# Shaping a minibinder for an acyl-CoA thioester hydrolase

The starting design is an 85-residue helical minibinder that lays its second helix across the strands and a loop of an acyl-CoA thioester hydrolase from Alphaproteobacteria. All structures and binding effects here are model predictions, not experimental findings.

Target: MSGLVTFVGVAHPWMCDVMGHMNVRHYAGMFDDASFQLLGHIAGKIPDDGFGWADVRSTTEYKQEVPAGDLLTIRSLVLKVGRSSITFRQMMVGSLDGELRAVNETTTVCFDKLARRSAELEPDMRVRAEKLLADYPAD

Starting binder: SRLRGVPQSQLIDVQRAVAERYLAEDGDPSLSADEKDDFTNEFIVAAMFAAEDSALPNADPDISNAELAVFFQGILPSGVVERAQ

Co-folded model of the target and the binder:
């Protein structure tokens, strides 16, 4: 499975409904945590008073129920690098079977909080994002 | 960011539709698909900051292209910017 590992976790019983399956809010929370790891890797820093990311589109497709006790891994890769934006895919899989549980695709925009506008990706951020492209040449 | 009276995802969808309408009606016809995507994404962020400066929701699908042109110059009509979120 390609992509950067951006989350590892467990579907604890308290995350699950009466049917023993993880509630969608926890899928969303795990994808959100994974996106912070991905964007931190790309940016080389966390957001501060002058720098941030704004999600402008996010879609999630649920492939399989997640039973209580399931072990989860999220792998993230980049689909597109725009002038100020990154579109990325996050794949939640079972850590033991590698089978897809859910997929999230998000477009996020870099912004300069002091200038109050979107900001072009810095060259080093662009390079790190491009290395994560799904079609990035191997070797 | 939070906007008054409208869920954030619904506001983003309206902002996207407004940007796409502007590009179709008054935009530079020579823009590539990638350049149009850049414009739309950057418009949505600009609209987010405008909403923070005003109590008015930025979910107005009927905003005119003339108002949009002022918005893209970084200047909003004073009646739009009345309070922050």
């Amino acid at each position: 499975m390609s992509g950067l590992v951006t989350f590892v976790g467990v579907a604890h019983p308290w995350m699950c409904d009466v049917m023993g399956h993880m509630n969608v809010r926890h899928y969303a929370g795990m994808f959100d945590d994974a996106s912070f790891q991905l964007l931190g890797h790309i940016a080389g820093k966390i957001p501060d008073d002058g720098f941030g990311w704004a999600d402008v589109r996010s879609t999630t497709e649920y492939k399989q129920e997640v039973p209580a006790g399931d072990l989860l891994t999220i792998r993230s890769l980049v689909l597109k690098v725009g002038r100020s934006s990154i579109t990325f895919r996050q794949m939640m899989v079972g850590s033991l079977d590698g089978e897809l549980r859910a997929v999230n695709e998000t477009t996020t925009v870099c912004f300069d909080k002091l200038a109050r506008r979107s900001a072009e990706l810095e060259p080093d951020m662009r390079v790190r994002a491009e290395k994560l492209l799904a079609d990035y040449p191997a070797d | 960011s939070r906007l008054r009276g409208v869920p954030q995802s619904q506001l983003i969808d309206v902002q996207r539709a407004v940007a796409e309408r502007y590009l179709a009606e008054d935009g530079d016809p020579s823009l590539s698909a990638d350049e149009k995507d850049d414009f739309t994404n950057e418009f949505i962020v600009a609209a987010m900051f405008a909403a923070e400066d005003s109590a008015l929701p930025n979910a107005d699908p009927d905003i005119s292209n003339a108002e949009l042109a002022v918005f893209f110059q970084g200047i909003l009509p004073s009646g739009v910017v009345e309070r922050a979120q």

At one end of that helix, binder D34 and D37 form salt bridges with target K80, while D38 and E42 engage target R83. In the middle, binder N41, I44, V45, M48 and F49 cover a largely nonpolar patch of target A54, V56, V109 and F111. At the other end, binder E52 and D53 pair with target R116. From the first helix, binder R16 hydrogen-bonds to the backbone of target V56 and lies against the like-charged R57.

Each candidate is compared with the parent sequence, the best design so far. Mutations always refer to the binder.

## 1. E52V

Q: Does E52V leave predicted binding unchanged?

A: No, it goes down. In the second helix, E52 forms a salt bridge with target R116, which the short, uncharged valine hardly reaches. Losing that charge pair is the likely cost.

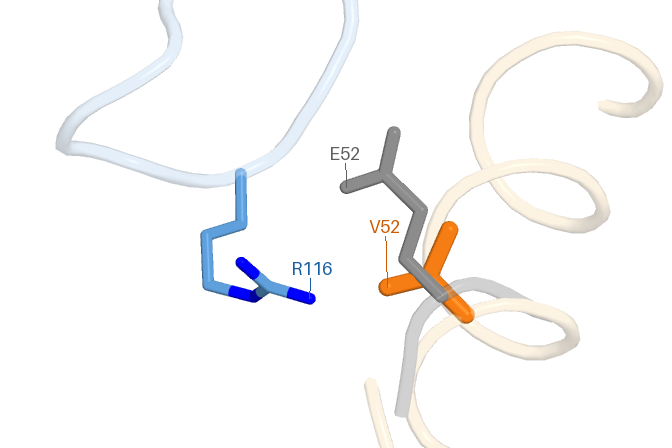
E52V beside target R116, with the old side chain gray, the new one orange and the target blue. Here and below, any dashes link polar atoms that lie close in one sampled model; the text counts only contacts that most of the models share.

## 2. E42K/V45T

Q: Is the predicted effect of E42K/V45T on affinity enhancing, neutral or detrimental?

A: Strongly detrimental, and the model cannot place the binder reliably. In the parent, E42 pairs with target R83 and hydrogen-bonds to S84, while V45 rests on target V109 and S118. Lysine would bring positive charge toward an arginine, and threonine a hydroxyl into a largely nonpolar contact. Either could be responsible.

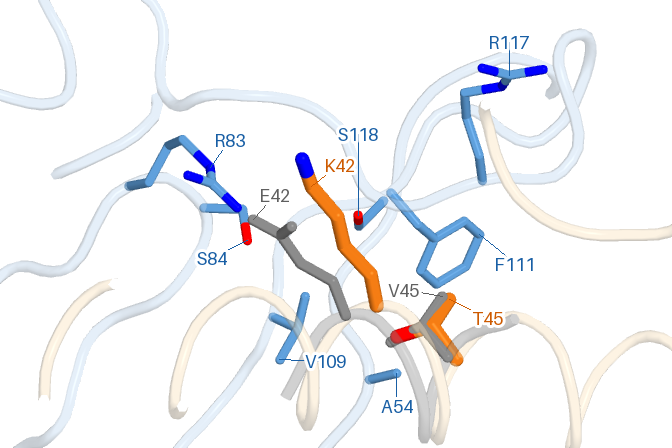
E42K/V45T near target R83, S84, V109 and S118.

## 3. E42D/F49D

Q: Is modelled binding worse or better with E42D/F49D?

A: Worse. The shorter D42 keeps the links to target R83 and S84 and adds a hydrogen bond to S118. D49 gains a salt bridge with target R116 but gives up phenylalanine's backbone hydrogen bond to it and the packing on F111 and R117, although binder V45 now touches F111. Losing the ring plausibly outweighs the new polar contacts, but neither mutation is tested alone.

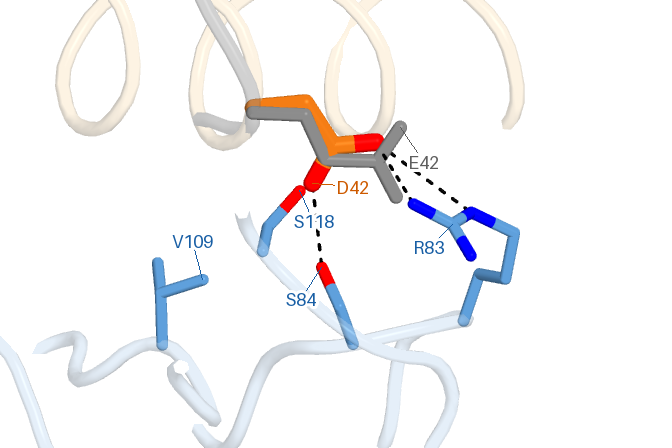
E42D with target R83, S84, V109 and S118.

## 4. M48S/E52D

Q: Should we expect M48S/E52D to bind worse than the parent sequence?

A: Yes, much worse, and no dependable pose emerges. Serine may be too small to cover target A54 as M48 does, and aspartate may fall short of target R116. Even with the charge conserved, reach could matter, though we cannot divide the blame.

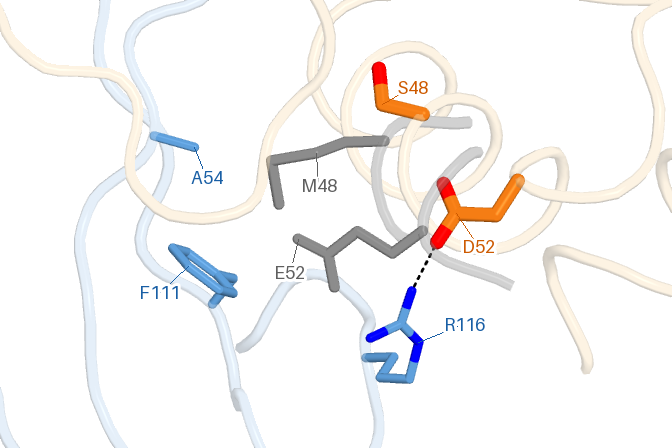
M48S/E52D near target A54, F111 and R116.

## 5. V81A

Q: Does computed binding stay the same with V81A?

A: No, it goes up, and this candidate becomes the parent sequence. Neither side chain at this third-helix position makes lasting contact with the target. Alanine favors helices more than valine does, so it may steady the fold, but the contacts offer no explanation.

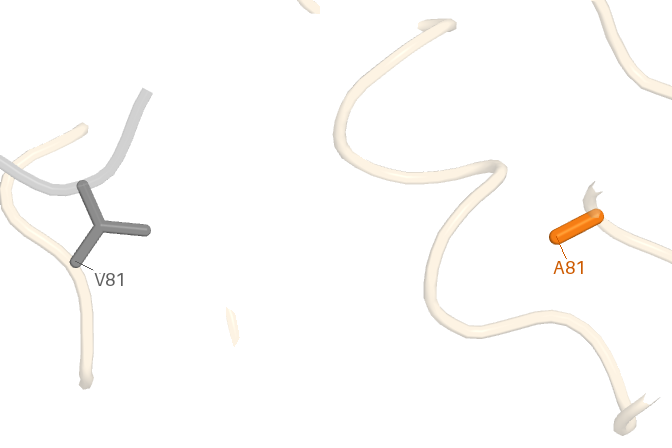
V81A, with no target residue close enough to draw.

## 6. G74S/P77A

Q: How would you classify the predicted effect of G74S/P77A?

A: About neutral, so the parent keeps V81A alone. Both third-helix positions stay off the interface. Replacing glycine and proline can stabilize a helix, but no benefit shows here.

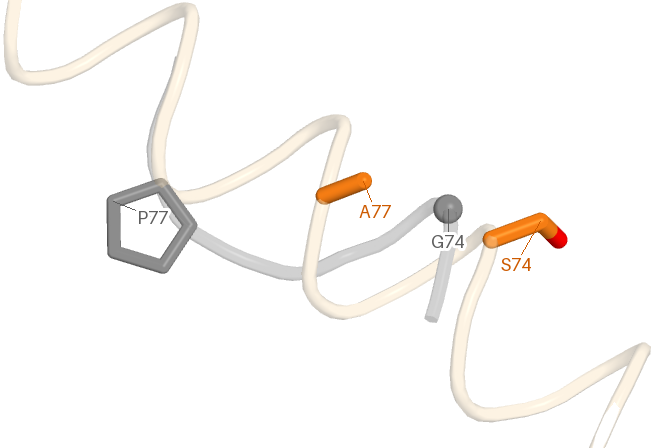
G74S/P77A, with no target residue in range.

## 7. Q8V

Q: Does the model predict worse or better binding with Q8V?

A: Far worse. Neither glutamine nor valine holds a contact with the target from this first-helix position, so the interface does not account for the loss. A branched, nonpolar side chain may disturb the helix itself.

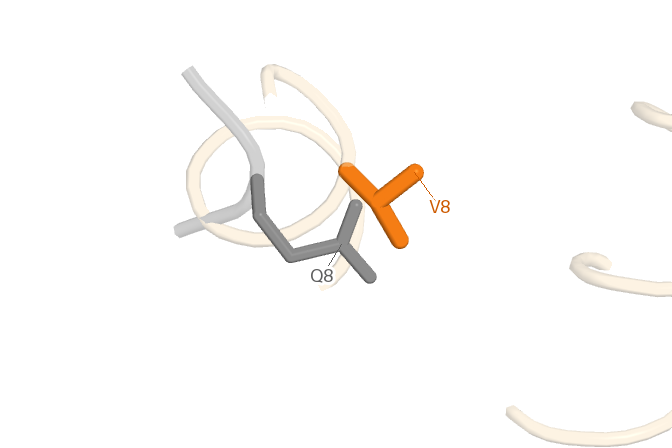
Q8V, with no target residue near enough to show.

## 8. N41L/E42D

Q: In choosing what to keep, should we expect N41L/E42D to bind less well than the parent?

A: Yes, less well. Leucine extends N41's contact with target V109 to T107, and D42 again links to target R83, S84 and S118. Target R117 now touches binder V45 instead of F49. Both E42D candidates fall behind, hinting that glutamate's length fits better, though each carries another mutation.

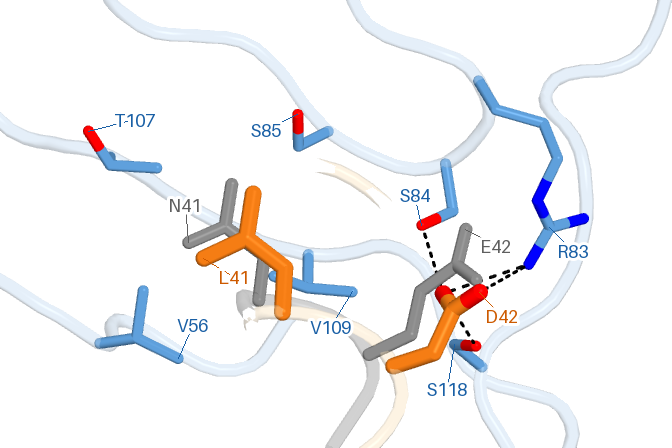
N41L/E42D near target R83, S84, T107, V109 and S118.

## 9. D38N/E42W

Q: Is predicted binding unaffected by D38N/E42W?

A: No, it drops sharply, with no trustworthy placement. In the parent, D38 lies against target R83 and hydrogen-bonds to its backbone, while E42 pairs with its side chain. Removing both negative charges and adding a bulky ring probably suits this positive loop poorly.

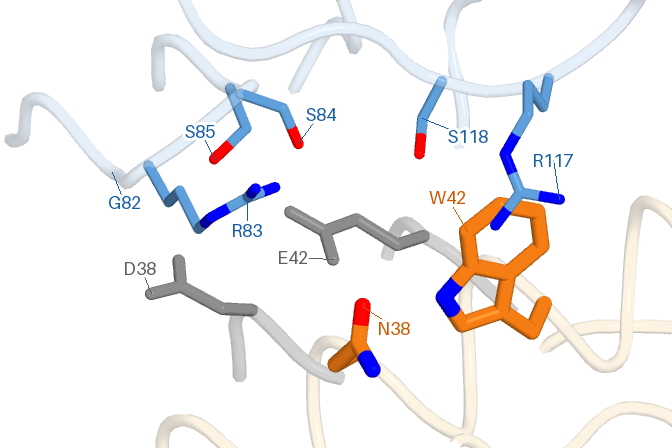
D38N/E42W near target G82, R83, S84 and S118.

## 10. A59R

Q: Would you call A59R enhancing, neutral or detrimental for modelled affinity?

A: Strongly detrimental. This loop position has no persistent target contact before or after, yet the binder shifts on the target. A large, charged side chain might reshape the loop, but the contacts leave the cause open.

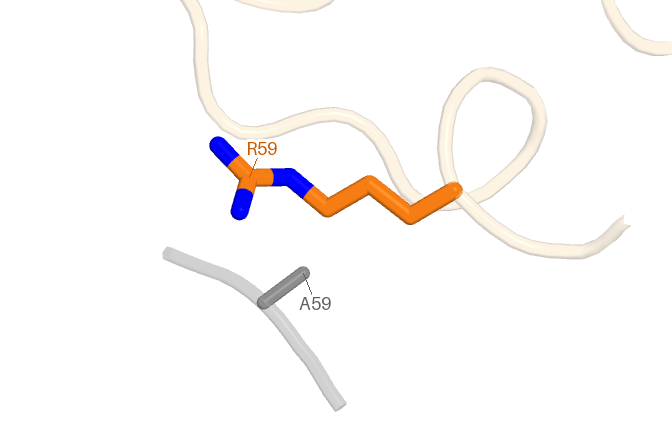
A59R, with no target residue close enough to draw.

## 11. I44Q

Q: With I44Q, is binding expected to be worse or better?

A: Much worse. Glutamine still lies against target V56, as isoleucine does, but binder N41 loses touch with target V109. A polar amide is probably a poor partner for valine, so keeping a contact need not preserve its value.

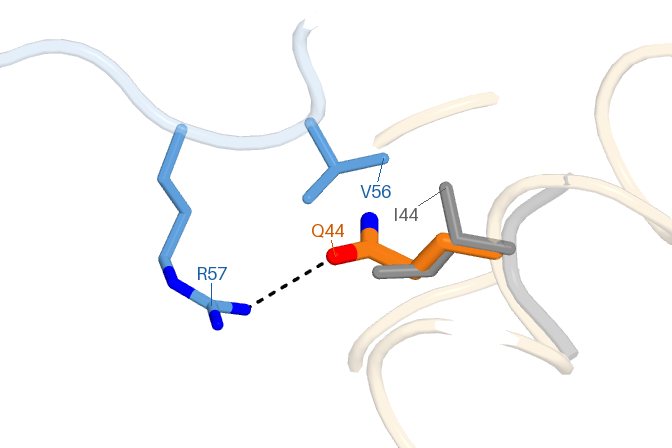
I44Q beside target V56 and R57.

## 12. Q10R

Q: Should the Q10R candidate bind worse than the parent, according to the model?

A: No, about the same, and it is not carried forward. This first-helix position engages the target with neither side chain, and it appears to tolerate a positive charge.

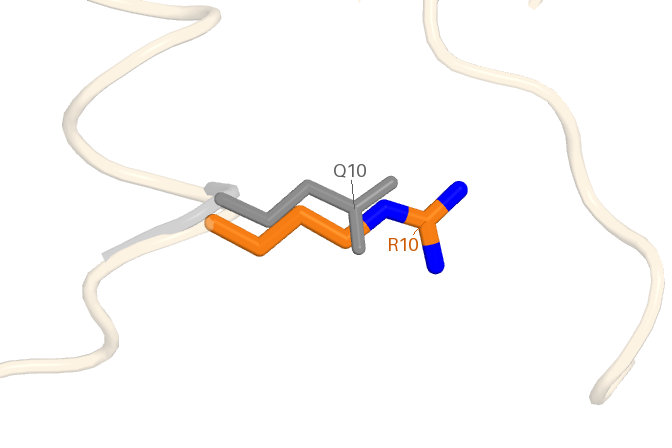
Q10R, with no target residue in range.

## 13. N65E

Q: Does N65E leave computed binding where it is?

A: Yes, roughly, so the parent stands. Like asparagine, glutamate finds no steady partner on the target from this third-helix position. Negative charge apparently offers little here.

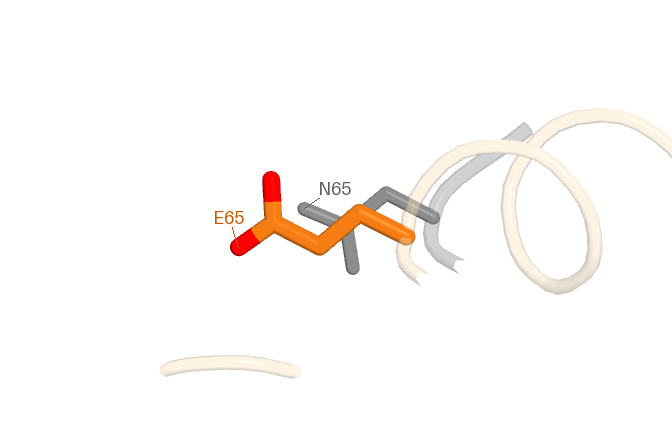
N65E, with no target residue near enough to show.

## 14. D37L

Q: Which describes the predicted effect of D37L: enhancing, neutral or detrimental?

A: Severely detrimental, leaving the pose uncertain. D37 forms a salt bridge with target K80 that leucine cannot make. Binder D34 is still present, but evidently cannot compensate for this single mutation.

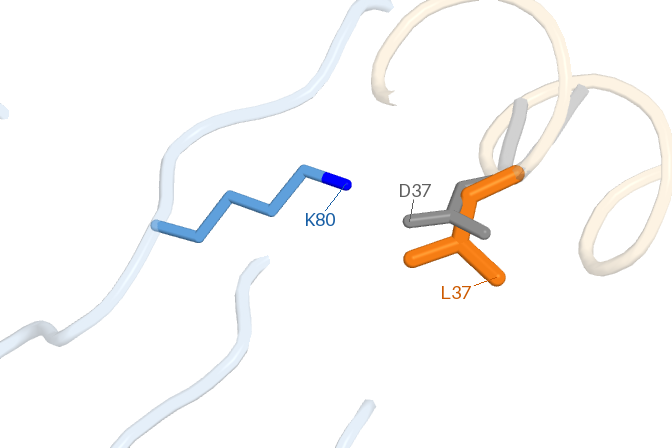
D37L beside target K80.

## 15. D38N/E42L

Q: Is predicted binding worse or better with D38N/E42L?

A: Far worse, again without a reliable pose. The acids that meet target R83 become neutral. Leucine is smaller than the tryptophan tried earlier, so lost charge is a likelier shared cause than bulk, although D38N is never tested alone.

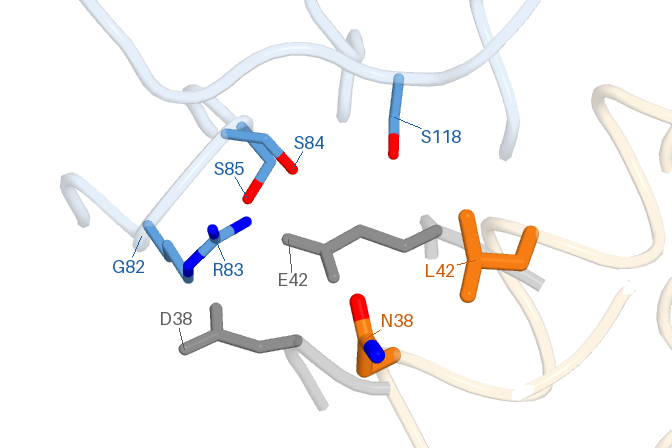
D38N/E42L near target G82, R83, S84 and S118.

## 16. D53Q

Q: Would we expect D53Q to bind more weakly than the parent?

A: Yes, by a wide margin. Glutamine still touches target R116, but aspartate's salt bridge is gone. The binder shifts, with its N41 leaving target V109 and its F49 leaving target R117. This charge pair seems to help position the whole helix.

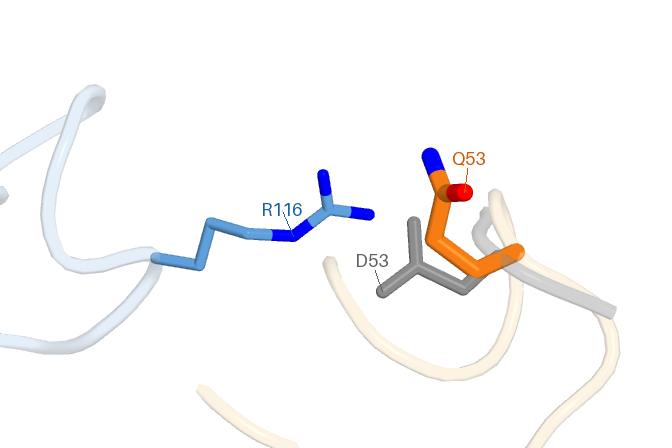
D53Q beside target R116.

## 17. S64D/G79F

Q: Is modelled binding unchanged by S64D/G79F?

A: No, it goes up, and both mutations join V81A in the parent sequence. Neither the loop position 64 nor the third-helix position 79 contacts the target steadily, before or after. Aspartate might cap the following helix, or phenylalanine might improve internal packing, but these are guesses and neither earns separate credit.

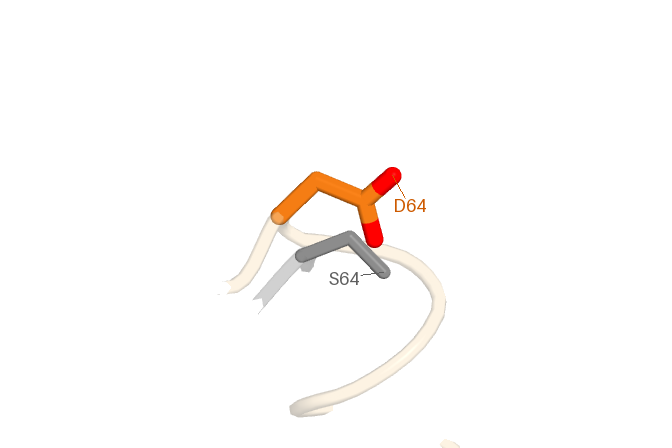
S64D, with no target residue close enough to draw.

## 18. A66D

Q: Is A66D predicted to enhance affinity, harm it or be neutral?

A: It is roughly neutral and is not kept. Alanine and aspartate both stay clear of the target at this third-helix position, so the new charge has no evident partner.

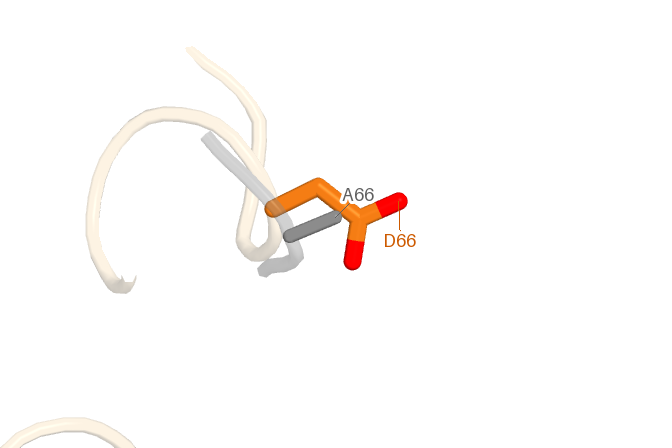
A66D, with no target residue in range.

## What this target wants

The best design carries S64D/G79F/V81A and is predicted to bind far better than the start, with a confidently modelled interface.

Final binder: SRLRGVPQSQLIDVQRAVAERYLAEDGDPSLSADEKDDFTNEFIVAAMFAAEDSALPNADPDIDNAELAVFFQGILPSFVAERAQ

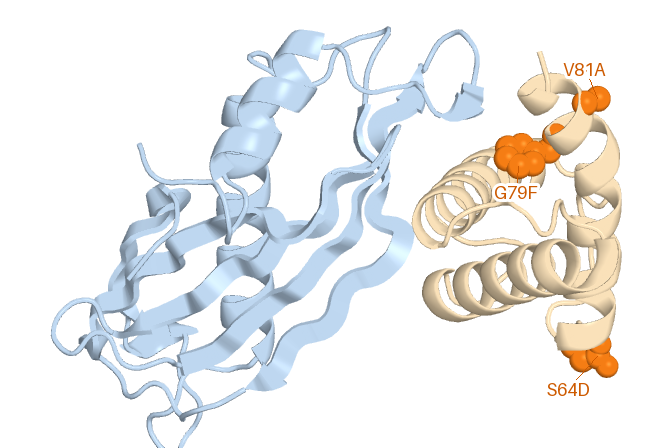
The final complex, with the target pale blue, the binder pale orange and the mutated side chains as orange spheres.

The original salt bridges persist. Binder I12 now rests on target V56, binder R83 comes near the like-charged target R83, and binder M48's contact with target A54 and F49's backbone hydrogen bond no longer appear.

The predictions favor a second helix with acidic ends and a largely nonpolar middle. Single mutations support keeping binder D37 for target K80, binder E52 and D53 for target R116, and hydrophobic I44 for target V56. Paired mutations suggest, less directly, keeping binder D38 and E42 at target R83, with V45 and aromatic F49 over target V109 and F111. Binder R16, D34 and N41 also hold their contacts but are never varied alone.

The predictions argue against neutralizing, reversing or shortening the interface acids, and against making the nonpolar contacts polar. Positions off the interface deserve care too: Q8V and A59R are costly, yet every predicted gain comes from mutations in the third helix or the loop before it that make no steady contact with the target.